# Fitting a nanobody to a charged helical surface

A surface rich in charges poses a chemical problem: water already satisfies its side chains, so a binder must replace that water with suitable partners while also covering any exposed hydrocarbon. Our example is a largely helical sequence from a Microbacterium DNA topoisomerase (ATP-hydrolyzing), possibly a single domain.

Target sequence: MTEKQNLQGRRWLLGITLMAAEQASRVLEVCASVEGDDAALNRALCEEFDINPIDAEVVLSLQVRRFTPASIARMRSELAEMERRIELVEEH

Starting nanobody: EVQLVESGGGLVQPGGSLRLSCTASGMISGLQYMGWYRQAPGNQRELAATISGFGYTDYADSVKGRFTISRDKNTVYLQMNSLKPEDTAVYYCHLEIKDDSGIFYDYWGQGTQVTVSS

Predicted starting complex, target first:
Amino acid sequence: MTEKQNLQGRRWLLGITLMAAEQASRVLEVCASVEGDDAALNRALCEEFDINPIDAEVVLSLQVRRFTPASIARMRSELAEMERRIELVEEH
Amino acid sequence: EVQLVESGGGLVQPGGSLRLSCTASGMISGLQYMGWYRQAPGNQRELAATISGFGYTDYADSVKGRFTISRDKNTVYLQMNSLKPEDTAVYYCHLEIKDDSGIFYDYWGQGTQVTVSS
Repeated sequence: MTEKQNLQGRRWLLGITLMAAEQASRVLEVCASVEGDDAALNRALCEEFDINPIDAEVVLSLQVRRFTPASIARMRSELAEMERRIELVEEH
Repeated sequence: EVQLVESGGGLVQPGGSLRLSCTASGMISGLQYMGWYRQAPGNQRELAATISGFGYTDYADSVKGRFTISRDKNTVYLQMNSLKPEDTAVYYCHLEIKDDSGIFYDYWGQGTQVTVSS
């Protein structure tokens, strides 16, 4: 796996986590509305957020401590740092 | 295969404005980012602006407050205001996608020239 692919993957994980944390009420509403099994829940999240099944599993695995303003601010700072690191790799 | 079609470049005087657009044709799944990089003669290509599939934006410090990126489905726009001679560059549209296996693919346009000169 290239350095760029590694950085892109870490940025992706941080991005999907941040999206879910900033929209925690929507995530919980989807979860509360699903009457089927885990596959039905995954599909509901995919539809609601226009994400793929792997992204939805990341959302479903989040700990609720991620939803605090402090955690969101930290994740935004980390995302900005990842953007700079990816830019540096692309320069070379 | 994804193809990127850019438009909106040209020659403009300092203080002027231009609006770049770029449309991705083909099947788009797993969109992560769309954006604009630029390259001036003798320099390395640098990020100008990017927007994520979820609407998060990032800008180079040199363009903050003057450039605005936006996206409508498969089309990304860059509104460039208060243009300066140092904004002169070839601007490349960029698309990043991730497939179901987690592999990232980067696609680039052919570039559009922006020249800011009195």

Every structure here is computed, and every verdict on binding is a prediction drawn from a modeled interface rather than a measurement. Numbering runs sequentially along each chain, without an antibody scheme.

At the start, the nanobody's CDR3 lies along the target's first helix, around Q8 and W12. CDR2 covers a hydrophobic patch around target M19, while CDR1, CDR2 and the framework all reach an acidic helix bearing target E83 and E87. Each round makes two swaps in the best design so far.

## The hydrophobic patch and its charged neighbors

Round 1 swaps Y to T at position 56 and K to G at position 98. Binder Y56 packs against target L18 and E22 and hydrogen-bonds to E22, while K98 rests on target W12 and forms a salt bridge with D55. The pair is predicted to be strongly deleterious, and the starting design stays. No reliable pose emerges, plausibly because both replacements are too short to reach the old partners.

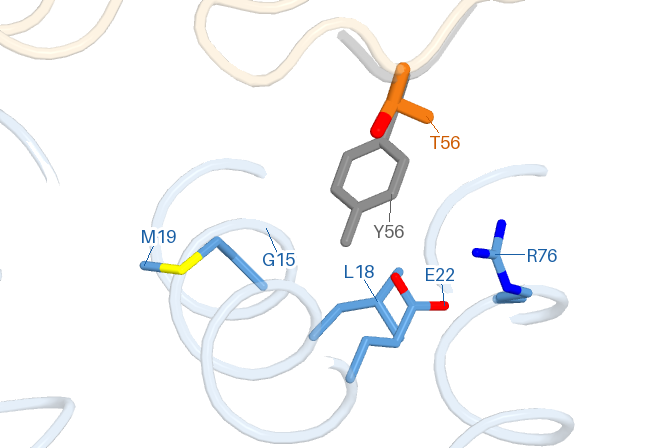
Y to T at position 56, overlaid on the earlier pose near L18, M19 and E22, with the old side chain gray, the new one orange and target residues blue. Dashes in these pictures mark polar contacts in a single prediction; the text goes by what most predictions agree on, which may be fewer bonds.

Round 2 swaps Y to K at position 33 and F to V at position 54. Y33 lies against target R11 and hydrogen-bonds to E83; F54 covers target I16, M19 and I51. This variant outperforms the start in silico and becomes the best design so far. K33 forms a salt bridge with E83, despite the nearby positive R11. V54 touches only M19, but binder Y56 now also packs on M19 and hydrogen-bonds to the target backbone at L18 and M19. The charge pair may help, or the smaller valine may let the tyrosine settle closer.

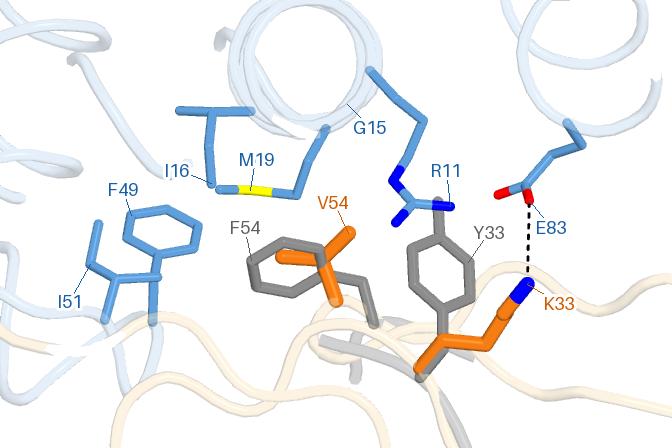
Y to K at position 33 and F to V at position 54, with target R11, E83, I16, M19 and I51.

Round 3 swaps Y to V at position 56 and G to Y at position 102. Y56 holds target L18, M19 and E22, whereas G102 merely grazes Q5. By the model, the result is far less likely to bind, and it is dropped. It cannot be placed with confidence. Valine lacks both tyrosine's reach and its hydroxyl, though the added ring at 102 could also interfere.

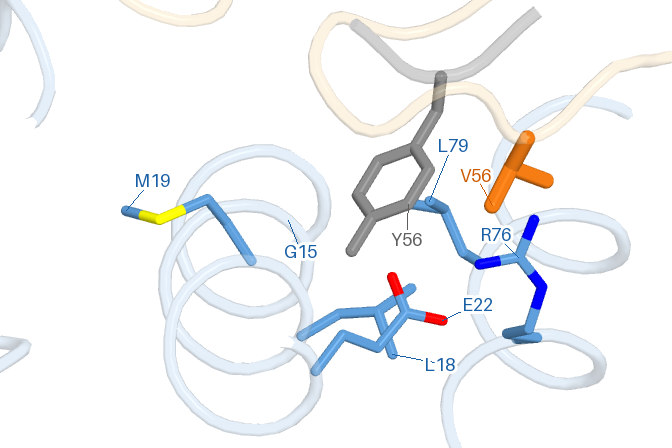
Y to V at position 56, beside target L18, M19 and E22.

Round 4 swaps K to E at position 33 and I to V at position 103. K33 pairs with target E83 beside R11, and I103 only brushes Q5. The changes are predicted to be very harmful and are discarded. E33 forms a salt bridge with R11 but now faces the like charge of E83, while V103 stays peripheral. The charge reversal is the likelier cause, suggesting that complementing E83 matters more here than complementing R11.

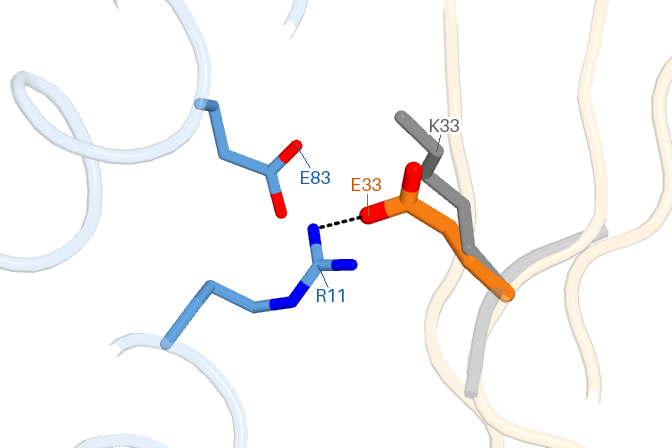
K to E at position 33, with target R11 and E83.

Round 5 swaps Q to T at position 32 and V to L at position 54. Q32 skims target R11 and W12, and V54 sits on M19. The variant underperforms badly in silico, leaving the round 2 design in place. The nanobody adopts a different pose, with T32 making a backbone hydrogen bond to target Q63 and L54 finding no lasting partner. The contacts do not explain why such modest swaps move it.

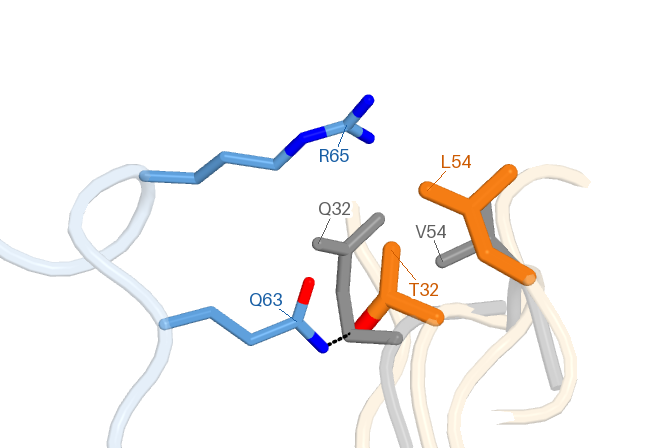
Q to T at position 32 and V to L at position 54, with the old binder overlaid on the new pose near target Q63 and R65.

Round 6 swaps Y to F at position 56 and F to L at position 104. Y56 both packs and hydrogen-bonds around target M19 and E22. F104 lies across target Q5, Q8, G9 and W12, with a backbone hydrogen bond to Q5. Together the swaps are predicted to be highly deleterious and are not kept. The model finds no dependable arrangement. Losing the hydroxyl at 56 could be responsible, as could losing a flat ring over the opening left by target G9.

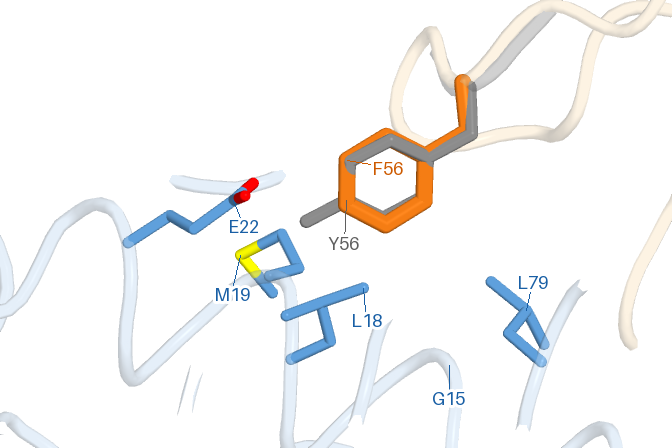
Y to F at position 56, overlaid on the earlier pose near target L18, M19 and E22.

## The acidic helix

Round 7 swaps D to R at position 58 and G to H at position 102. D58 now sits near the like charge of target E87, and G102 has only its slight contact with Q5. The pair is predicted to be beneficial and is carried forward. R58 packs on E83 and forms a salt bridge with E87, although positive R84 is close. H102 packs against target W12 and I54. Turning repulsion into attraction and covering more nonpolar surface are both plausible contributions.

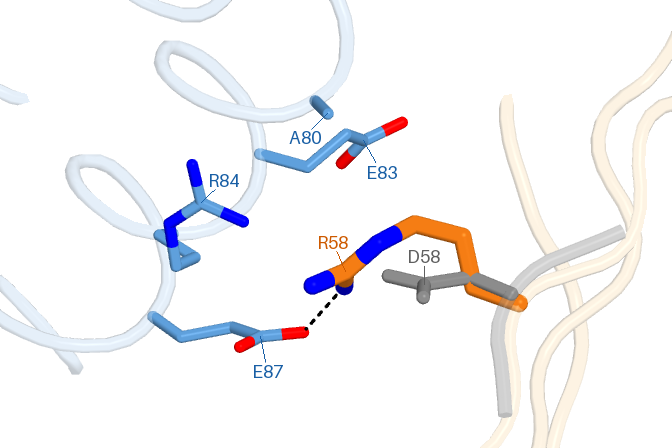
D to R at position 58, among target A80, E83, R84 and E87.

Round 8 swaps R to Y at position 58 and H to G at position 102. R58 engages target E83 and E87, while H102 covers W12 and I54. This variant is much less likely to bind, by the model, so the round 7 design stands. Y58 packs on target A80 and E83 without a salt bridge, and G102 again just grazes Q5. Both new interactions from round 7 vanish together, so their shares remain unknown.

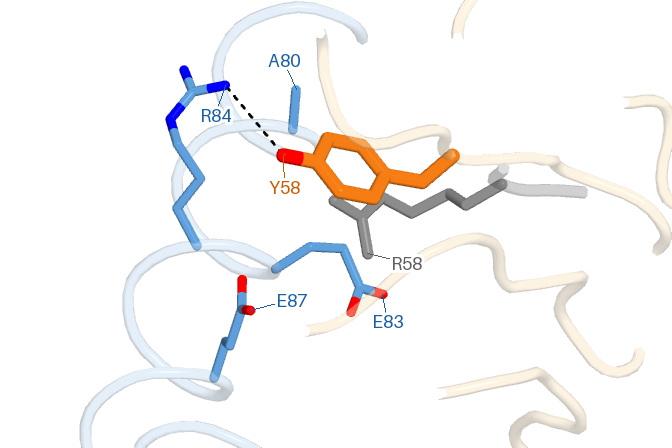
R to Y at position 58, among target A80, E83, R84 and E87.

## Along the first helix

Round 9 swaps V to L at position 54 and E to W at position 96. V54 touches target M19; E96 packs on and hydrogen-bonds to Q8 and forms a salt bridge with R11. The predicted effect is severely harmful, and neither swap is retained. There is no trustworthy pose. Tryptophan probably suits this polar spot poorly, but leucine at 54 also featured in round 5's decline.

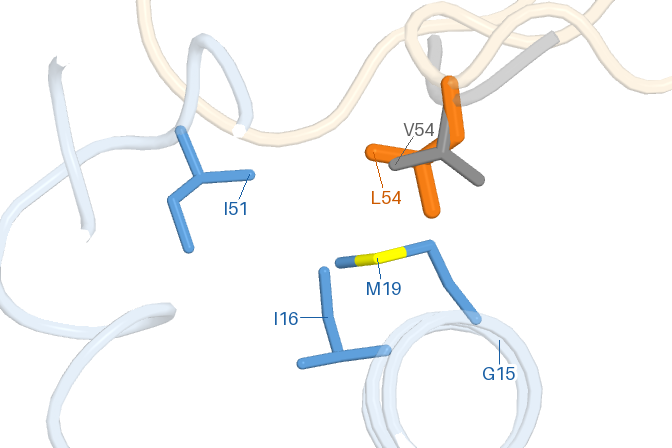
V to L at position 54, overlaid on the earlier pose near target I16, M19 and I51.

Round 10 swaps V to W at position 54 and F to L at position 104. The old residues pack on target M19 and on the stretch from Q5 to W12, respectively. In silico the variant underperforms by a wide margin and is set aside. Its placement is uncertain. Tryptophan may crowd the patch, although the starting phenylalanine fitted there, and leucine may cover the helix less well than a ring.

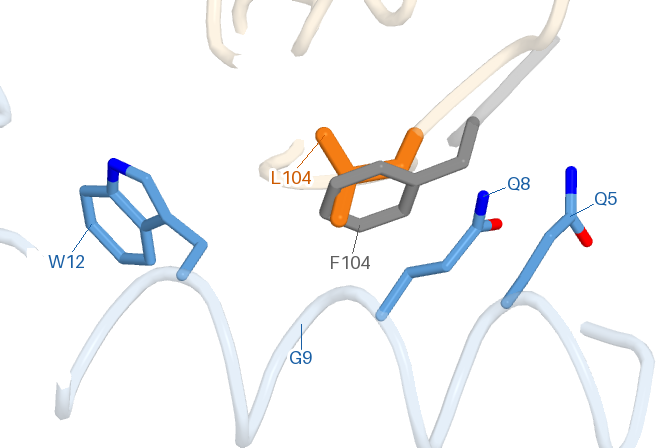
F to L at position 104, with target Q5, Q8, G9 and W12.

Round 11 swaps V to N at position 54 and D to S at position 106. V54 rests on target M19, while D106 forms a salt bridge with K4 and hydrogen-bonds to Q8. The model rates binding as far less likely, so the best design so far is unchanged. No convincing complex forms. A polar amide beside methionine and the loss of K4's charged partner could each be costly.

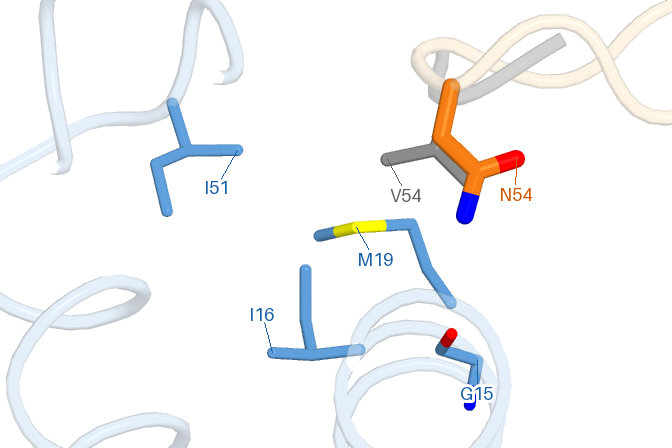
V to N at position 54, overlaid on the earlier pose near target I16, M19 and I51.

Round 12 swaps Y to S at position 56 and F to L at position 104. Y56 contacts target L18, M19 and E22, and F104 spans Q5 to W12. This combination is predicted to be strongly deleterious and is rejected. The pose is unresolved. Serine retains a hydroxyl but presumably cannot deliver it as far, and both ends of the interface lose a ring.

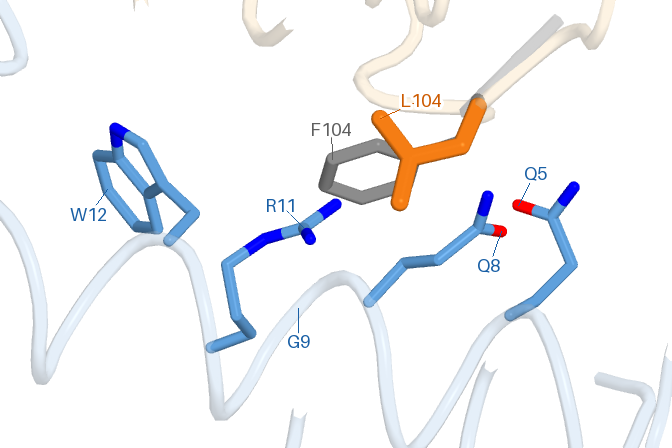
F to L at position 104, overlaid on the earlier pose near target Q5, Q8, G9 and W12.

Round 13 swaps F to E at position 104 and D to N at position 106. F104 covers target G9 and W12 along with Q5 and Q8; D106 engages K4 and Q8. The variant greatly underperforms in silico and goes no further. Again the model cannot position it reliably. The likely trouble is that a negative charge leaves the spot beside K4 and appears where it would be partly buried without a partner.

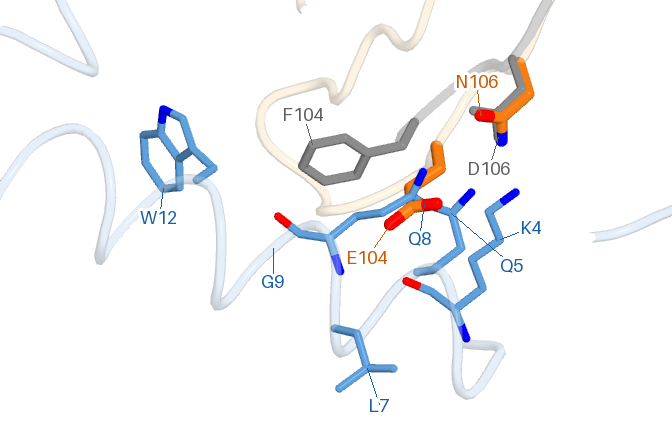
F to E at position 104 and D to N at position 106, overlaid on the earlier pose near target K4, Q8 and W12.

## Around the CDR2 contacts

Round 14 swaps T to N at position 50 and K to R at position 98. T50 has no persistent target contact, and K98 at this stage only packs on target W12. The swaps are predicted to be helpful, giving a new best design so far. N50 hydrogen-bonds to target E87, and R98 keeps W12 while restoring the salt bridge to D55. Elsewhere, binder K33 and Y37 gain target E90, and H102 loses I54. Longer polar side chains probably reach these acids more easily, though neither swap is tested alone.

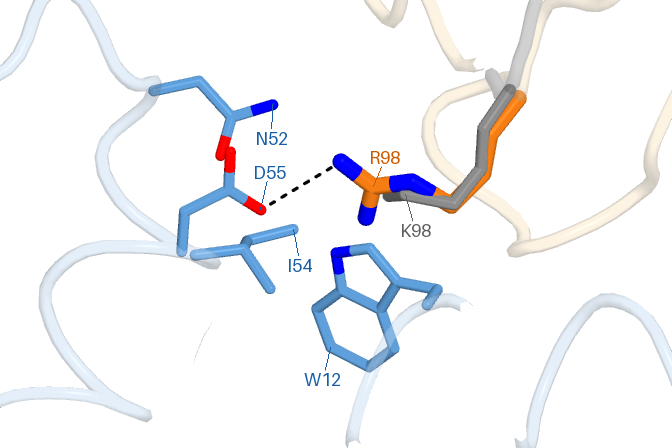
K to R at position 98, with target W12, N52, I54 and D55.

Round 15 swaps S to Y at position 29 and R to Y at position 58. S29 makes no steady contact, while R58 packs on target E83 and E87 and pairs with E87's charge. Binding becomes far less likely, by the model, and the round 14 design remains. Y29 finds no partner and Y58 keeps only E83. The pose shifts: binder K33 and Y37 lose target E90, Y37 hydrogen-bonds to E87 instead, and binder D106 approaches the like charge of E91. Alongside round 8, this suggests that arginine helps hold the acidic helix in register.

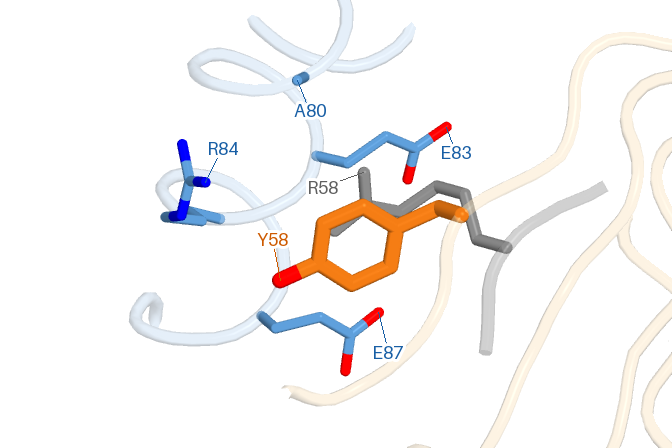
R to Y at position 58, beside target A80, E83, R84 and E87.

Round 16 swaps Y to N at position 56 and E to D at position 96. Y56 packs on target L18, M19, E22 and L79, hydrogen-bonding to E22 and the M19 backbone. E96 engages target Q8 and R11, near the like charge of E90. The pair is predicted to be very harmful and is not adopted. N56 makes only a hydrogen bond to target R76. D96 keeps the Q8 hydrogen bond and stays near E90, but loses the R11 salt bridge. Both side chains appear too short.

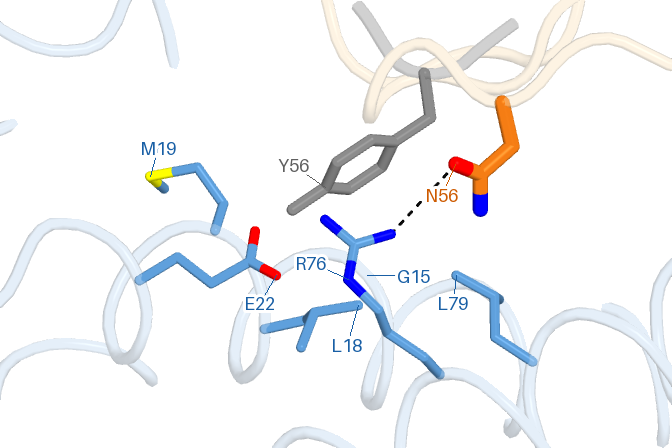
Y to N at position 56, with target L18, M19, E22, R76 and L79.

Round 17 swaps V to P at position 54 and Y to N at position 56. Both old residues touch target M19, with Y56 extending to L18, E22 and L79. A large deleterious effect is predicted, and the variant is dropped. No credible pose results. Asparagine presumably leaves the patch uncovered, and proline may distort the loop.

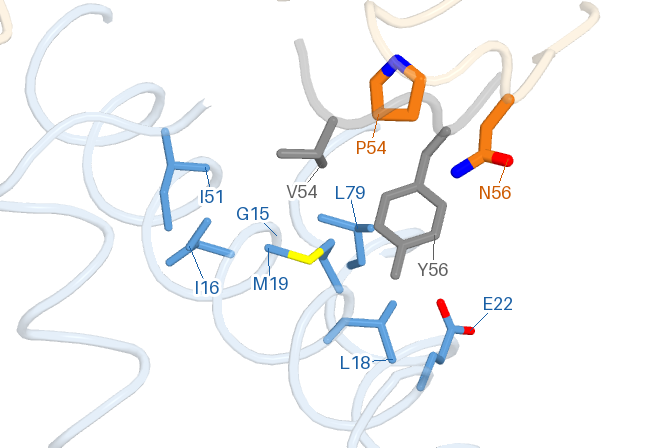
V to P at position 54 and Y to N at position 56, overlaid on the earlier pose near target L18, M19 and E22.

## What this surface asks of a binder

The overall best is the round 14 design, carrying K33, N50, V54, R58, R98 and H102. It far outperforms the start in silico, with a confidently predicted interface.

Final nanobody: EVQLVESGGGLVQPGGSLRLSCTASGMISGLQKMGWYRQAPGNQRELAANISGVGYTRYADSVKGRFTISRDKNTVYLQMNSLKPEDTAVYYCHLEIRDDSHIFYDYWGQGTQVTVSS

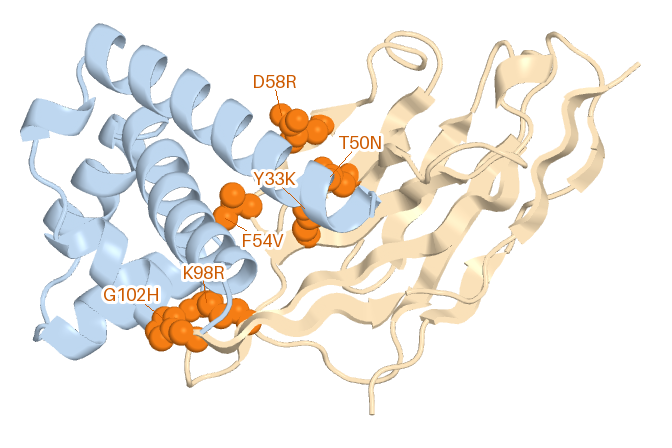
The final complex, with the target pale blue, the binder pale orange and side chains that differ from the start as orange spheres.

Since all swaps come in pairs, preferences at single positions are inferences. Along the target's acidic helix, the predictions favor positive charges and hydrogen-bond donors: binder K33 for E83 and E90, and R58 and N50 for E87, supported by framework Y37, R45, L47 and W108. At the patch around target M19, they favor a compact, nonpolar V54 beside Y56, which supplies both a ring and a hydroxyl.

On the target's first helix, they favor binder F104 over G9, H102 and R98 against W12 with R98 also reaching D55, and the acids E96 and D106 opposite R11 and K4. They argue against acids at 33 or 58, tyrosine at 58, and shortening or neutralizing the side chains that form salt bridges. Every variant that replaces Y56, F104 or the adopted V54 is predicted to fare far worse, so these are best left in place.